Researcher: A loop glycine, with no side chain to shield its backbone, sits in the site where a 66-residue minibinder meets this bacterial toxin.

The target sequence is MAEYQCTREEVQQFLNRVKALIPQKDKVTINISPWKGHKVNKTLTYMTETGIGLEDILNVLYKLQVCHYSYTADDRNIHFKGQQVWIFGLRKNIVDKDEDLYIKLKILTTEEDILLIMSFHPENPGCDEQRLQFPYKNTKEI

The starting binder is QYLDKGYSKDEKILISLKKETIRYLRRGKYEKAKKAFEKFKKVFFEAGLENNLLFFQQYRYLKSRL

Co-folded model of the target and the binder:
């Protein structure tokens, strides 16, 4: 998956679309499949361990800003032309624990826009994942 | 498998109770966590949510901690 940085303005436009979808009933969904390929779904695990639900996640997404943006990647599924996956991160207290969150979002742009939350879990900690970098981290809140 | 925001009344109660239970556990308040989990169990089984992946996994997780 090729990773790249969209402009500050493109990120803001994406966030505007996200925030417009959040209040719309049935326009938001989250991937809680037990497996993503051959890996455990970290979002399902995190929701299980913390007890957070979709509304808790949406509250965090609504507060995303350009400074939380990390990178964009093209979706490998070419059935939907121009589909992009957008990665954000921010530090947030979740159920009495501070977490550096990894957030992956996609807007499905068929007949109507649908916000797909592909990932919402701690930036792992693992041994083989690089920490997120934030190209606009010095952007003041707008 | 995908989850949307169309939760039933019982599902909303379970979400609240699972967060409460986890919050008490993280604060070291074991007896309060156990009481919250007993309420979770009652609603979970009475609502027949054993086939709901998220709530079933949450039940199993809390059971293993309490």
């Amino acid at each position: 998956m090729a990773e790249y940085q969209c402009t500050r303005e493109e990120v803001q436009q994406f966030l505007n679309r996200v925030k417009a979808l959040i209040p719309q009933k049935d326009k938001v969904t989250i991937n809680i499949s037990p497996w993503k390929g051959h890996k455990v779904n970290k979002t399902l695990t995190y929701m299980t361990e913390t007890g957070i639900g979709l509304e808790d996640i949406l509250n965090v997404l609504y507060k995303l800003q350009v400074c939380h943006y990390s990178y964009t990647a093209d979706d490998r599924n070419i059935h939907f032309k121009g589909q992009q996956v957008w990665i954000f991160g921010l530090r947030k207290n979740i159920v009495d624990k501070d977490e550096d969150l990894y957030i992956k979002l996609k807007i499905l742009t068929t007949e109507e826009d649908i916000l797909l939350i592909m990932s919402f879990h701690p930036e792992n900690p693992g041994c083989d994942e690089q920490r997120l970098q934030f190209p606009y981290k010095n952007t003041k809140e707008i | 498998q995908y989850l949307d925001k169309g939760y039933s009344k019982d599902e909303k109660i379970l979400i609240s109770l699972k967060k409460e239970t986890i919050r008490y556990l993280r604060r070291g308040k074991y007896e309060k966590a156990k009481k919250a989990f007993e309420k979770f169990k009652k609603v979970f089984f009475e609502a027949g949510l054993e086939n709901n992946l998220l709530f079933f996994q949450q039940y199993r997780y809390l059971k293993s901690r309490l």

How do they fit together?

Modeller: All structures and binding effects here are inferred by computation, not observed. That glycine is target Gly51. The binder's first helix lies across it and reaches target Asp56, Val95 and Asp96. Its third helix meets target Met47, Thr48 and Glu49, while its N-terminal loop follows the target strand around Ile30.

Researcher: What does R27L+L53N do?

Modeller: Predicted affinity decreases, so the start remains the working design. Binder Arg27 loses the charge that pairs with target Asp96, and binder Leu53, against target Pro34, turns polar. Either could hurt, but the mutant has no reliable pose.

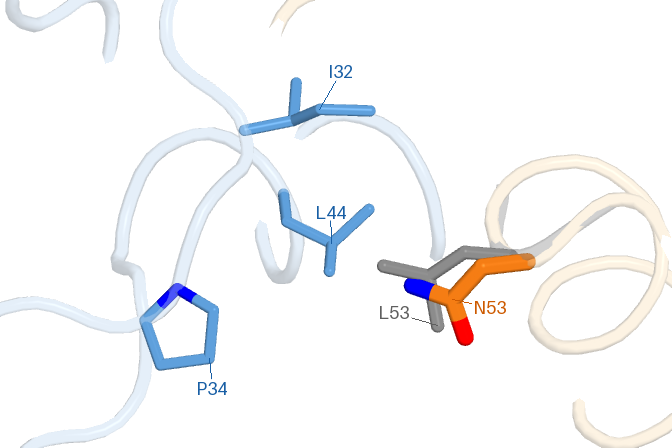
L53N beside target Ile32, Pro34 and Leu44, with the old side chain gray, the new one orange and target residues blue. Each close-up shows one of several predicted models, with close polar atoms joined by dashes; some don't hold up in repeat predictions, and the text doesn't count them.

Researcher: And D4Y+K5N?

Modeller: Predicted affinity increases, and both are kept. Binder Asp4 sits near the like-charged target Asp26, whereas Tyr4 rests on target Leu54 and pairs backbones with target Val28. Binder Asn5 gives up the lysine's contacts with target Ile22, Leu54 and Leu58. Trading repulsion for packing plausibly outweighs that loss, though the mutations come together.

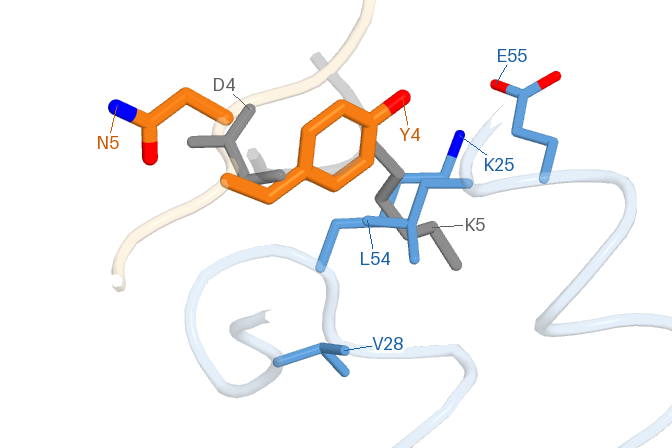
D4Y+K5N near target Lys25, Val28, Leu54 and Glu55, with the old binder overlaid on the new pose.

Researcher: What about K12Y?

Modeller: It decreases predicted affinity and is dropped. Binder Lys12, in the first helix, only grazes target Glu55, and the mutant's placement is uncertain. Longer-range charge attraction may matter, but direct contacts explain little.

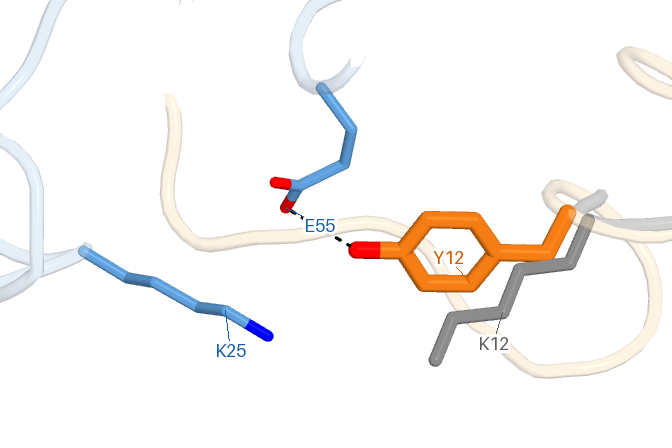
K12Y with target Lys25 and Glu55.

Researcher: How does R27K fare?

Modeller: Predicted affinity is about the same, so arginine stays. Lysine preserves the salt bridge to target Asp96, suggesting that either positive side chain serves at this spot on the first helix.

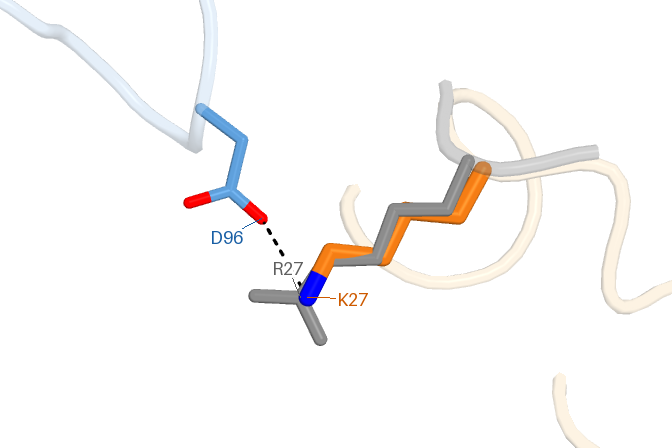
R27K with target Asp96.

Researcher: What happens with K12M+K18E?

Modeller: Predicted affinity decreases sharply, and neither is kept. In the working design, Lys12 is near target Glu55 and Lys18 lies on target Gly51. The mutant cannot be placed with confidence, but making the first helix more negative probably suits this acidic surface poorly.

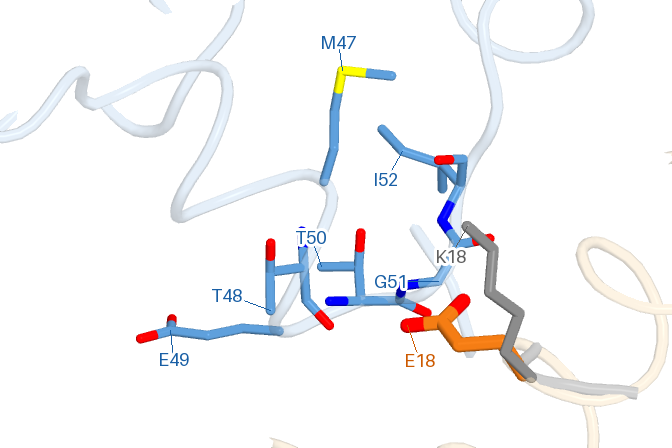
K18E overlaid on the earlier pose, with target Met47 through Ile52.

Researcher: And K19L+Y61N?

Modeller: There is a large decrease in predicted affinity, so both are discarded. Binder Lys19 lies across target Gly51, Ile52 and Val95 and forms a salt bridge with Asp56, while binder Tyr61 covers target Thr48 and Glu49. The mutant lacks both charge and ring and finds no dependable pose; the blame cannot be divided.

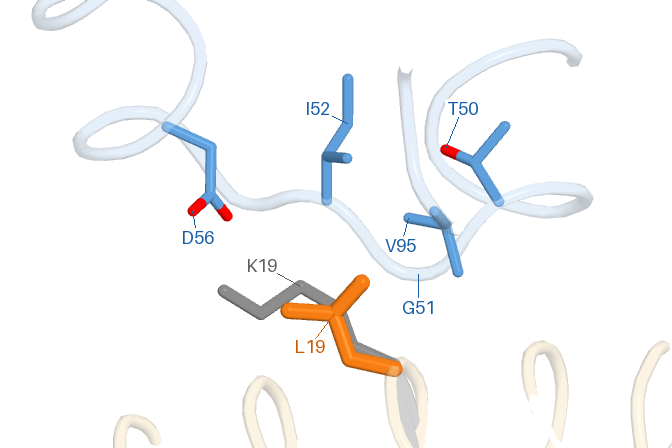
K19L overlaid on the earlier pose, near target Gly51, Ile52, Asp56 and Val95.

Researcher: What does Y7F do?

Modeller: Predicted affinity decreases, and tyrosine stays. Binder Tyr7, in the N-terminal loop, rests against target Gly53 and Leu54 and hydrogen-bonds to the latter's backbone. The mutant's pose is unresolved, but phenylalanine lacks only the hydroxyl, which points to that bond.

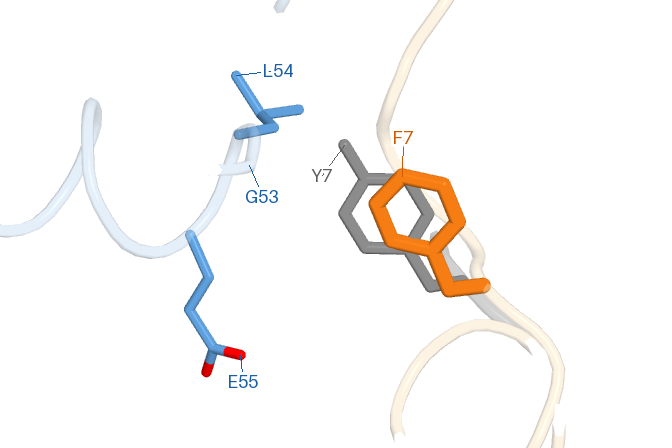
Y7F with target Gly53, Leu54 and Glu55.

Researcher: How about Y2S?

Modeller: This increases predicted affinity and joins the working design. Serine keeps the backbone hydrogen bond to target Thr29 but loses the ring's packing against target Thr29 and Leu116. Meanwhile binder Tyr4 gains a backbone bond with target Asp26 and contact with Val28, so the loop may settle better.

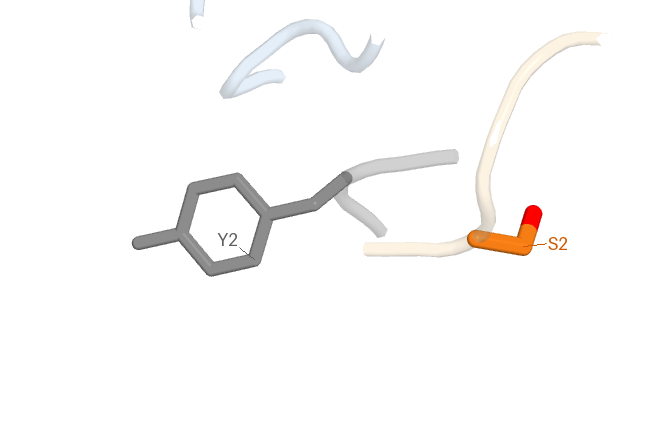
Y2S with the old binder overlaid on the new pose and no target residue near enough to draw.

Researcher: And K19S?

Modeller: Predicted affinity decreases steeply, so lysine remains. No trustworthy pose emerges. Serine is short and neutral, so it presumably loses both the salt bridge to target Asp56 and the packing along target Gly51, Ile52 and Val95.

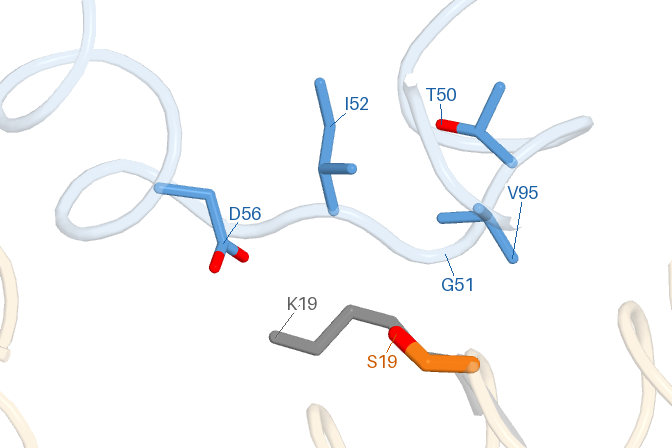
K19S overlaid on the earlier pose, near target Gly51, Ile52, Asp56 and Val95.

Researcher: What comes of Q57S?

Modeller: An increase in predicted affinity, and it carries forward. Binder Gln57, in the third helix, only brushes target Leu44 and Thr48, whereas serine sits against Thr48. Binder Lys18 and Gln58 gain hydrogen bonds to the target backbone at Thr48 and Met47, respectively, and binder Leu53 reaches target Leu44. The smaller residue may let the helices approach more closely.

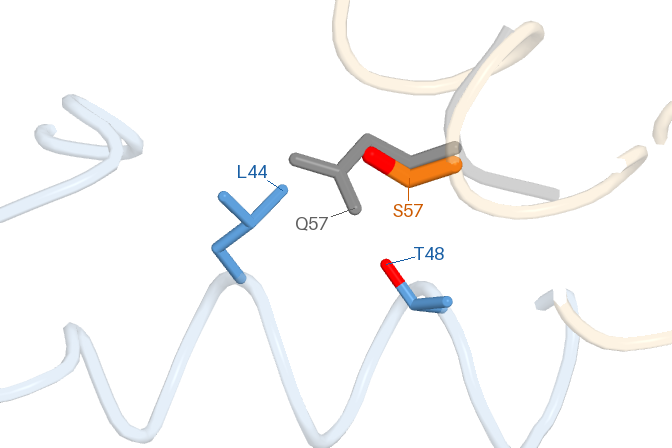
Q57S with target Leu44 and Thr48.

Researcher: And Q58N?

Modeller: Predicted affinity decreases greatly, and glutamine is retained. Binder Gln58 hydrogen-bonds to the backbone of target Met47 and leans on Thr48. Asparagine hardly reaches either, probably because the same amide sits on a chain one carbon shorter.

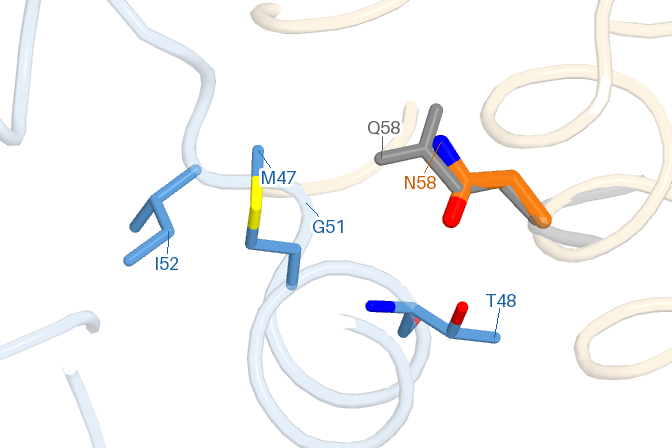
Q58N with target Met47, Thr48, Gly51 and Ile52.

Researcher: What does R23G do?

Modeller: It brings a large decrease in predicted affinity and is rejected. Binder Arg23 lies against target Asp96, and the mutant has no clear placement. Glycine removes that side chain and its complementary charge, and may also destabilize the first helix.

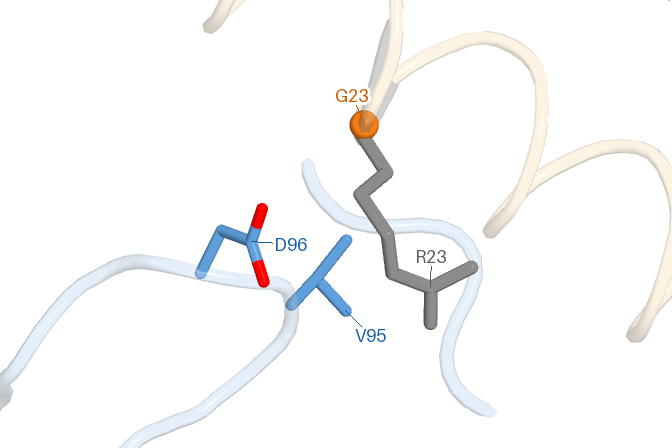
R23G overlaid on the earlier pose, with target Val95 and Asp96.

Researcher: How does S2Y+I22V fare?

Modeller: Predicted affinity increases, and both are adopted. The restored binder Tyr2 keeps the backbone bond to target Thr29, and binder Val22 touches target Thr50 and Val95 just as isoleucine does. Binder Tyr4 loses its packing against target Val28. These contacts do not explain the gain, and neither mutation can take sole credit.

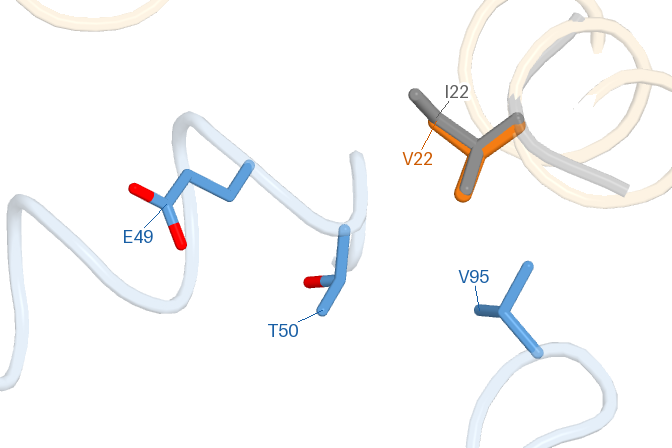
I22V with target Glu49, Thr50 and Val95.

Researcher: And Y4K+K18S?

Modeller: Predicted affinity holds roughly level, so the working design stands. Binder Tyr4 pairs backbones with target Asp26 and Val28, lies on target Leu54, Glu55 and Leu58, and hydrogen-bonds to Glu55; lysine makes only glancing contact. Binder Ser18 loses Lys18's bonds to the backbone of target Thr48 and Glu49. The contacts leave unexplained why this costs so little.

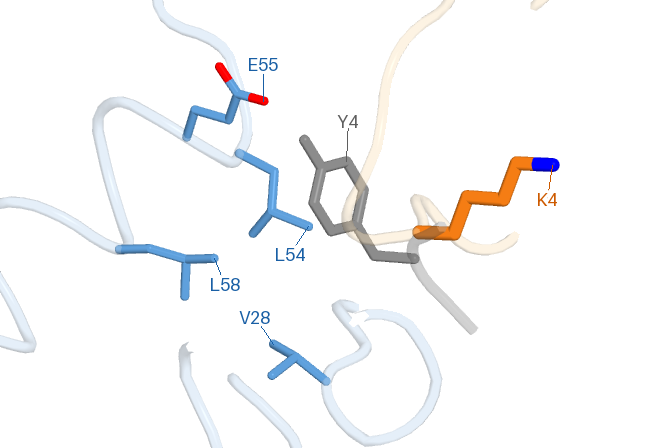
Y4K with target Val28, Leu54, Glu55 and Leu58.

Researcher: What about Q1L+K19A?

Modeller: Predicted affinity decreases heavily, and both are dropped. Binder Gln1 only skims the target strand around Ile30, while alanine cannot replace binder Lys19's salt bridge to target Asp56. The mutant's pose is unreliable, but K19S makes position 19 the likelier cause.

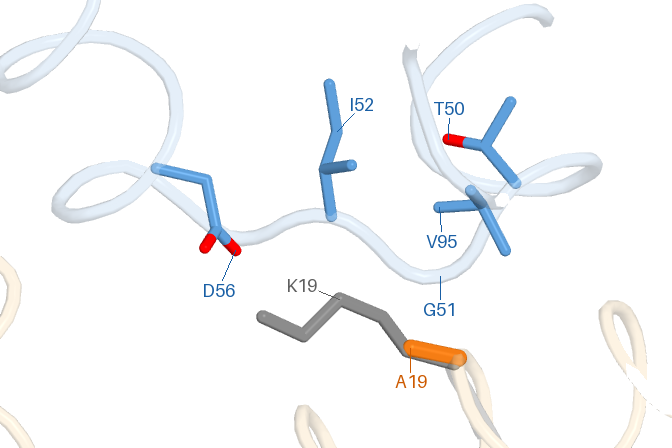
K19A overlaid on the earlier pose, near target Gly51, Ile52, Asp56 and Val95.

Researcher: And Y4D?

Modeller: The predicted decrease in affinity is large, so tyrosine stays. Aspartate loses the ring's packing and the backbone pairing, only brushing target Lys25, and binder Tyr2 and Leu3 lose contacts too. Since lysine is tolerated here alongside K18S, negative charge near target Asp26 and Glu55 may matter more than the missing ring.

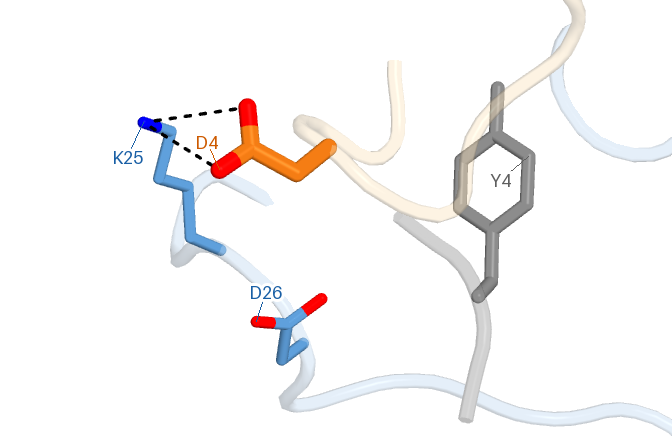
Y4D near target Lys25 and Asp26, with the old binder overlaid on the new pose.

Researcher: What does I15V+K18S+Y61F do?

Modeller: Predicted affinity increases, and all three enter the working design. Each keeps its packing: binder Val15 on target Gly53, Ser18 on target Gly51, and Phe61 on target Thr48 and Glu49. Lys18's hydrogen bonds disappear, but binder Gln58 gains contact with target Gly51 and a bond to the Ile52 backbone, and binder Leu53 reaches target Ile32. Together, the smaller side chains may allow a closer fit.

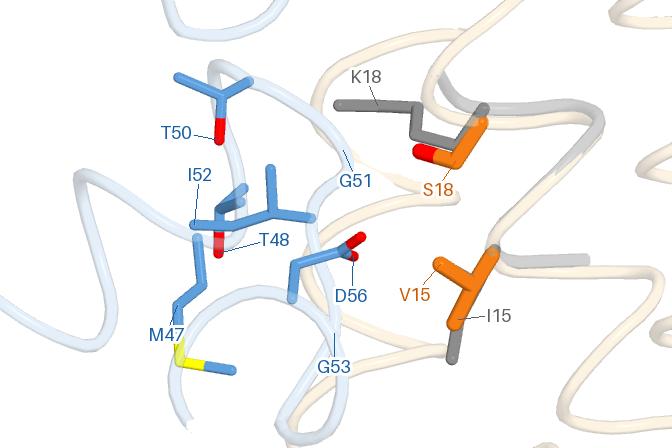
I15V+K18S with target Thr48, Thr50, Gly51, Ile52, Gly53 and Asp56.

Researcher: And L54R?

Modeller: Predicted affinity is essentially unchanged, so leucine remains. Binder Leu54, in the third helix, rests on target Met47. Arginine keeps that contact and adds hydrogen bonds to the backbone of target Met47 and Ile52, but binder Gln58 shifts its bond from target Met47 to Thr48, and binder Ser57 loses its packing. Gains and losses may cancel.

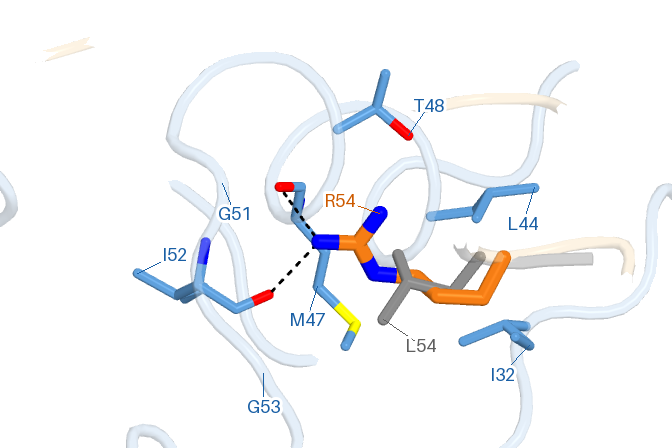
L54R with target Ile32, Leu44, Met47, Thr48 and Ile52.

Researcher: How about L3M+F61E?

Modeller: Predicted affinity decreases sharply, and neither is kept. Binder Leu3 touches target Asp26 and binder Phe61 covers target Thr48 and Glu49, but neither replacement holds a steady contact. The pose shifts, taking binder Ser18 and Lys19 off target Gly51. Repulsion between the new glutamate and target Glu49 is plausible, though not isolated.

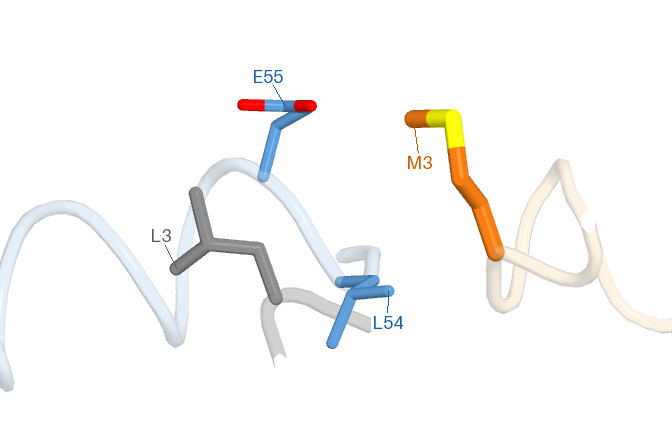
L3M near target Leu54 and Glu55, with the old binder overlaid on the new pose.

Researcher: Which design comes out best?

Modeller: The one carrying D4Y+K5N+I15V+K18S+I22V+Q57S+Y61F. Its predicted affinity is far above the start's, and its interface is modelled with confidence.

Its sequence is QYLYNGYSKDEKILVSLSKETVRYLRRGKYEKAKKAFEKFKKVFFEAGLENNLLFFSQYRFLKSRL

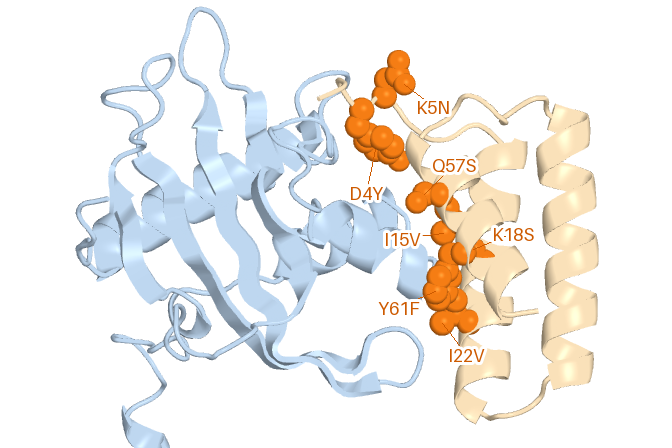
The final complex, with the target pale blue, the binder pale orange and side chains that differ from the start as orange spheres.

Researcher: So what does this target want from a binder?

Modeller: The predictions favor positive side chains on the first helix: Lys19 toward target Asp56, and Arg23 plus arginine or lysine at 27 toward target Asp96. Compact residues at binder positions 15, 18 and 22 suit the surface around target Thr50, Gly51 and Gly53, though that evidence comes from combined mutations.

On the third helix, they favor a small serine at 57, a glutamine at 58 long enough to reach the target backbone, and an aromatic ring at 61 over target Thr48 and Glu49. In the binder's N-terminal loop, they favor Tyr7 with its hydroxyl and Tyr4, both against target Leu54, although lysine at 4 appears tolerable.

They argue against negative charge at binder position 4, and probably at 18 and 61, and against replacing Lys19, putting tyrosine at 12 or glycine at 23, or shortening Gln58. Extra hydrogen bonds from one side chain need not raise predicted affinity when its neighbors lose contacts in exchange.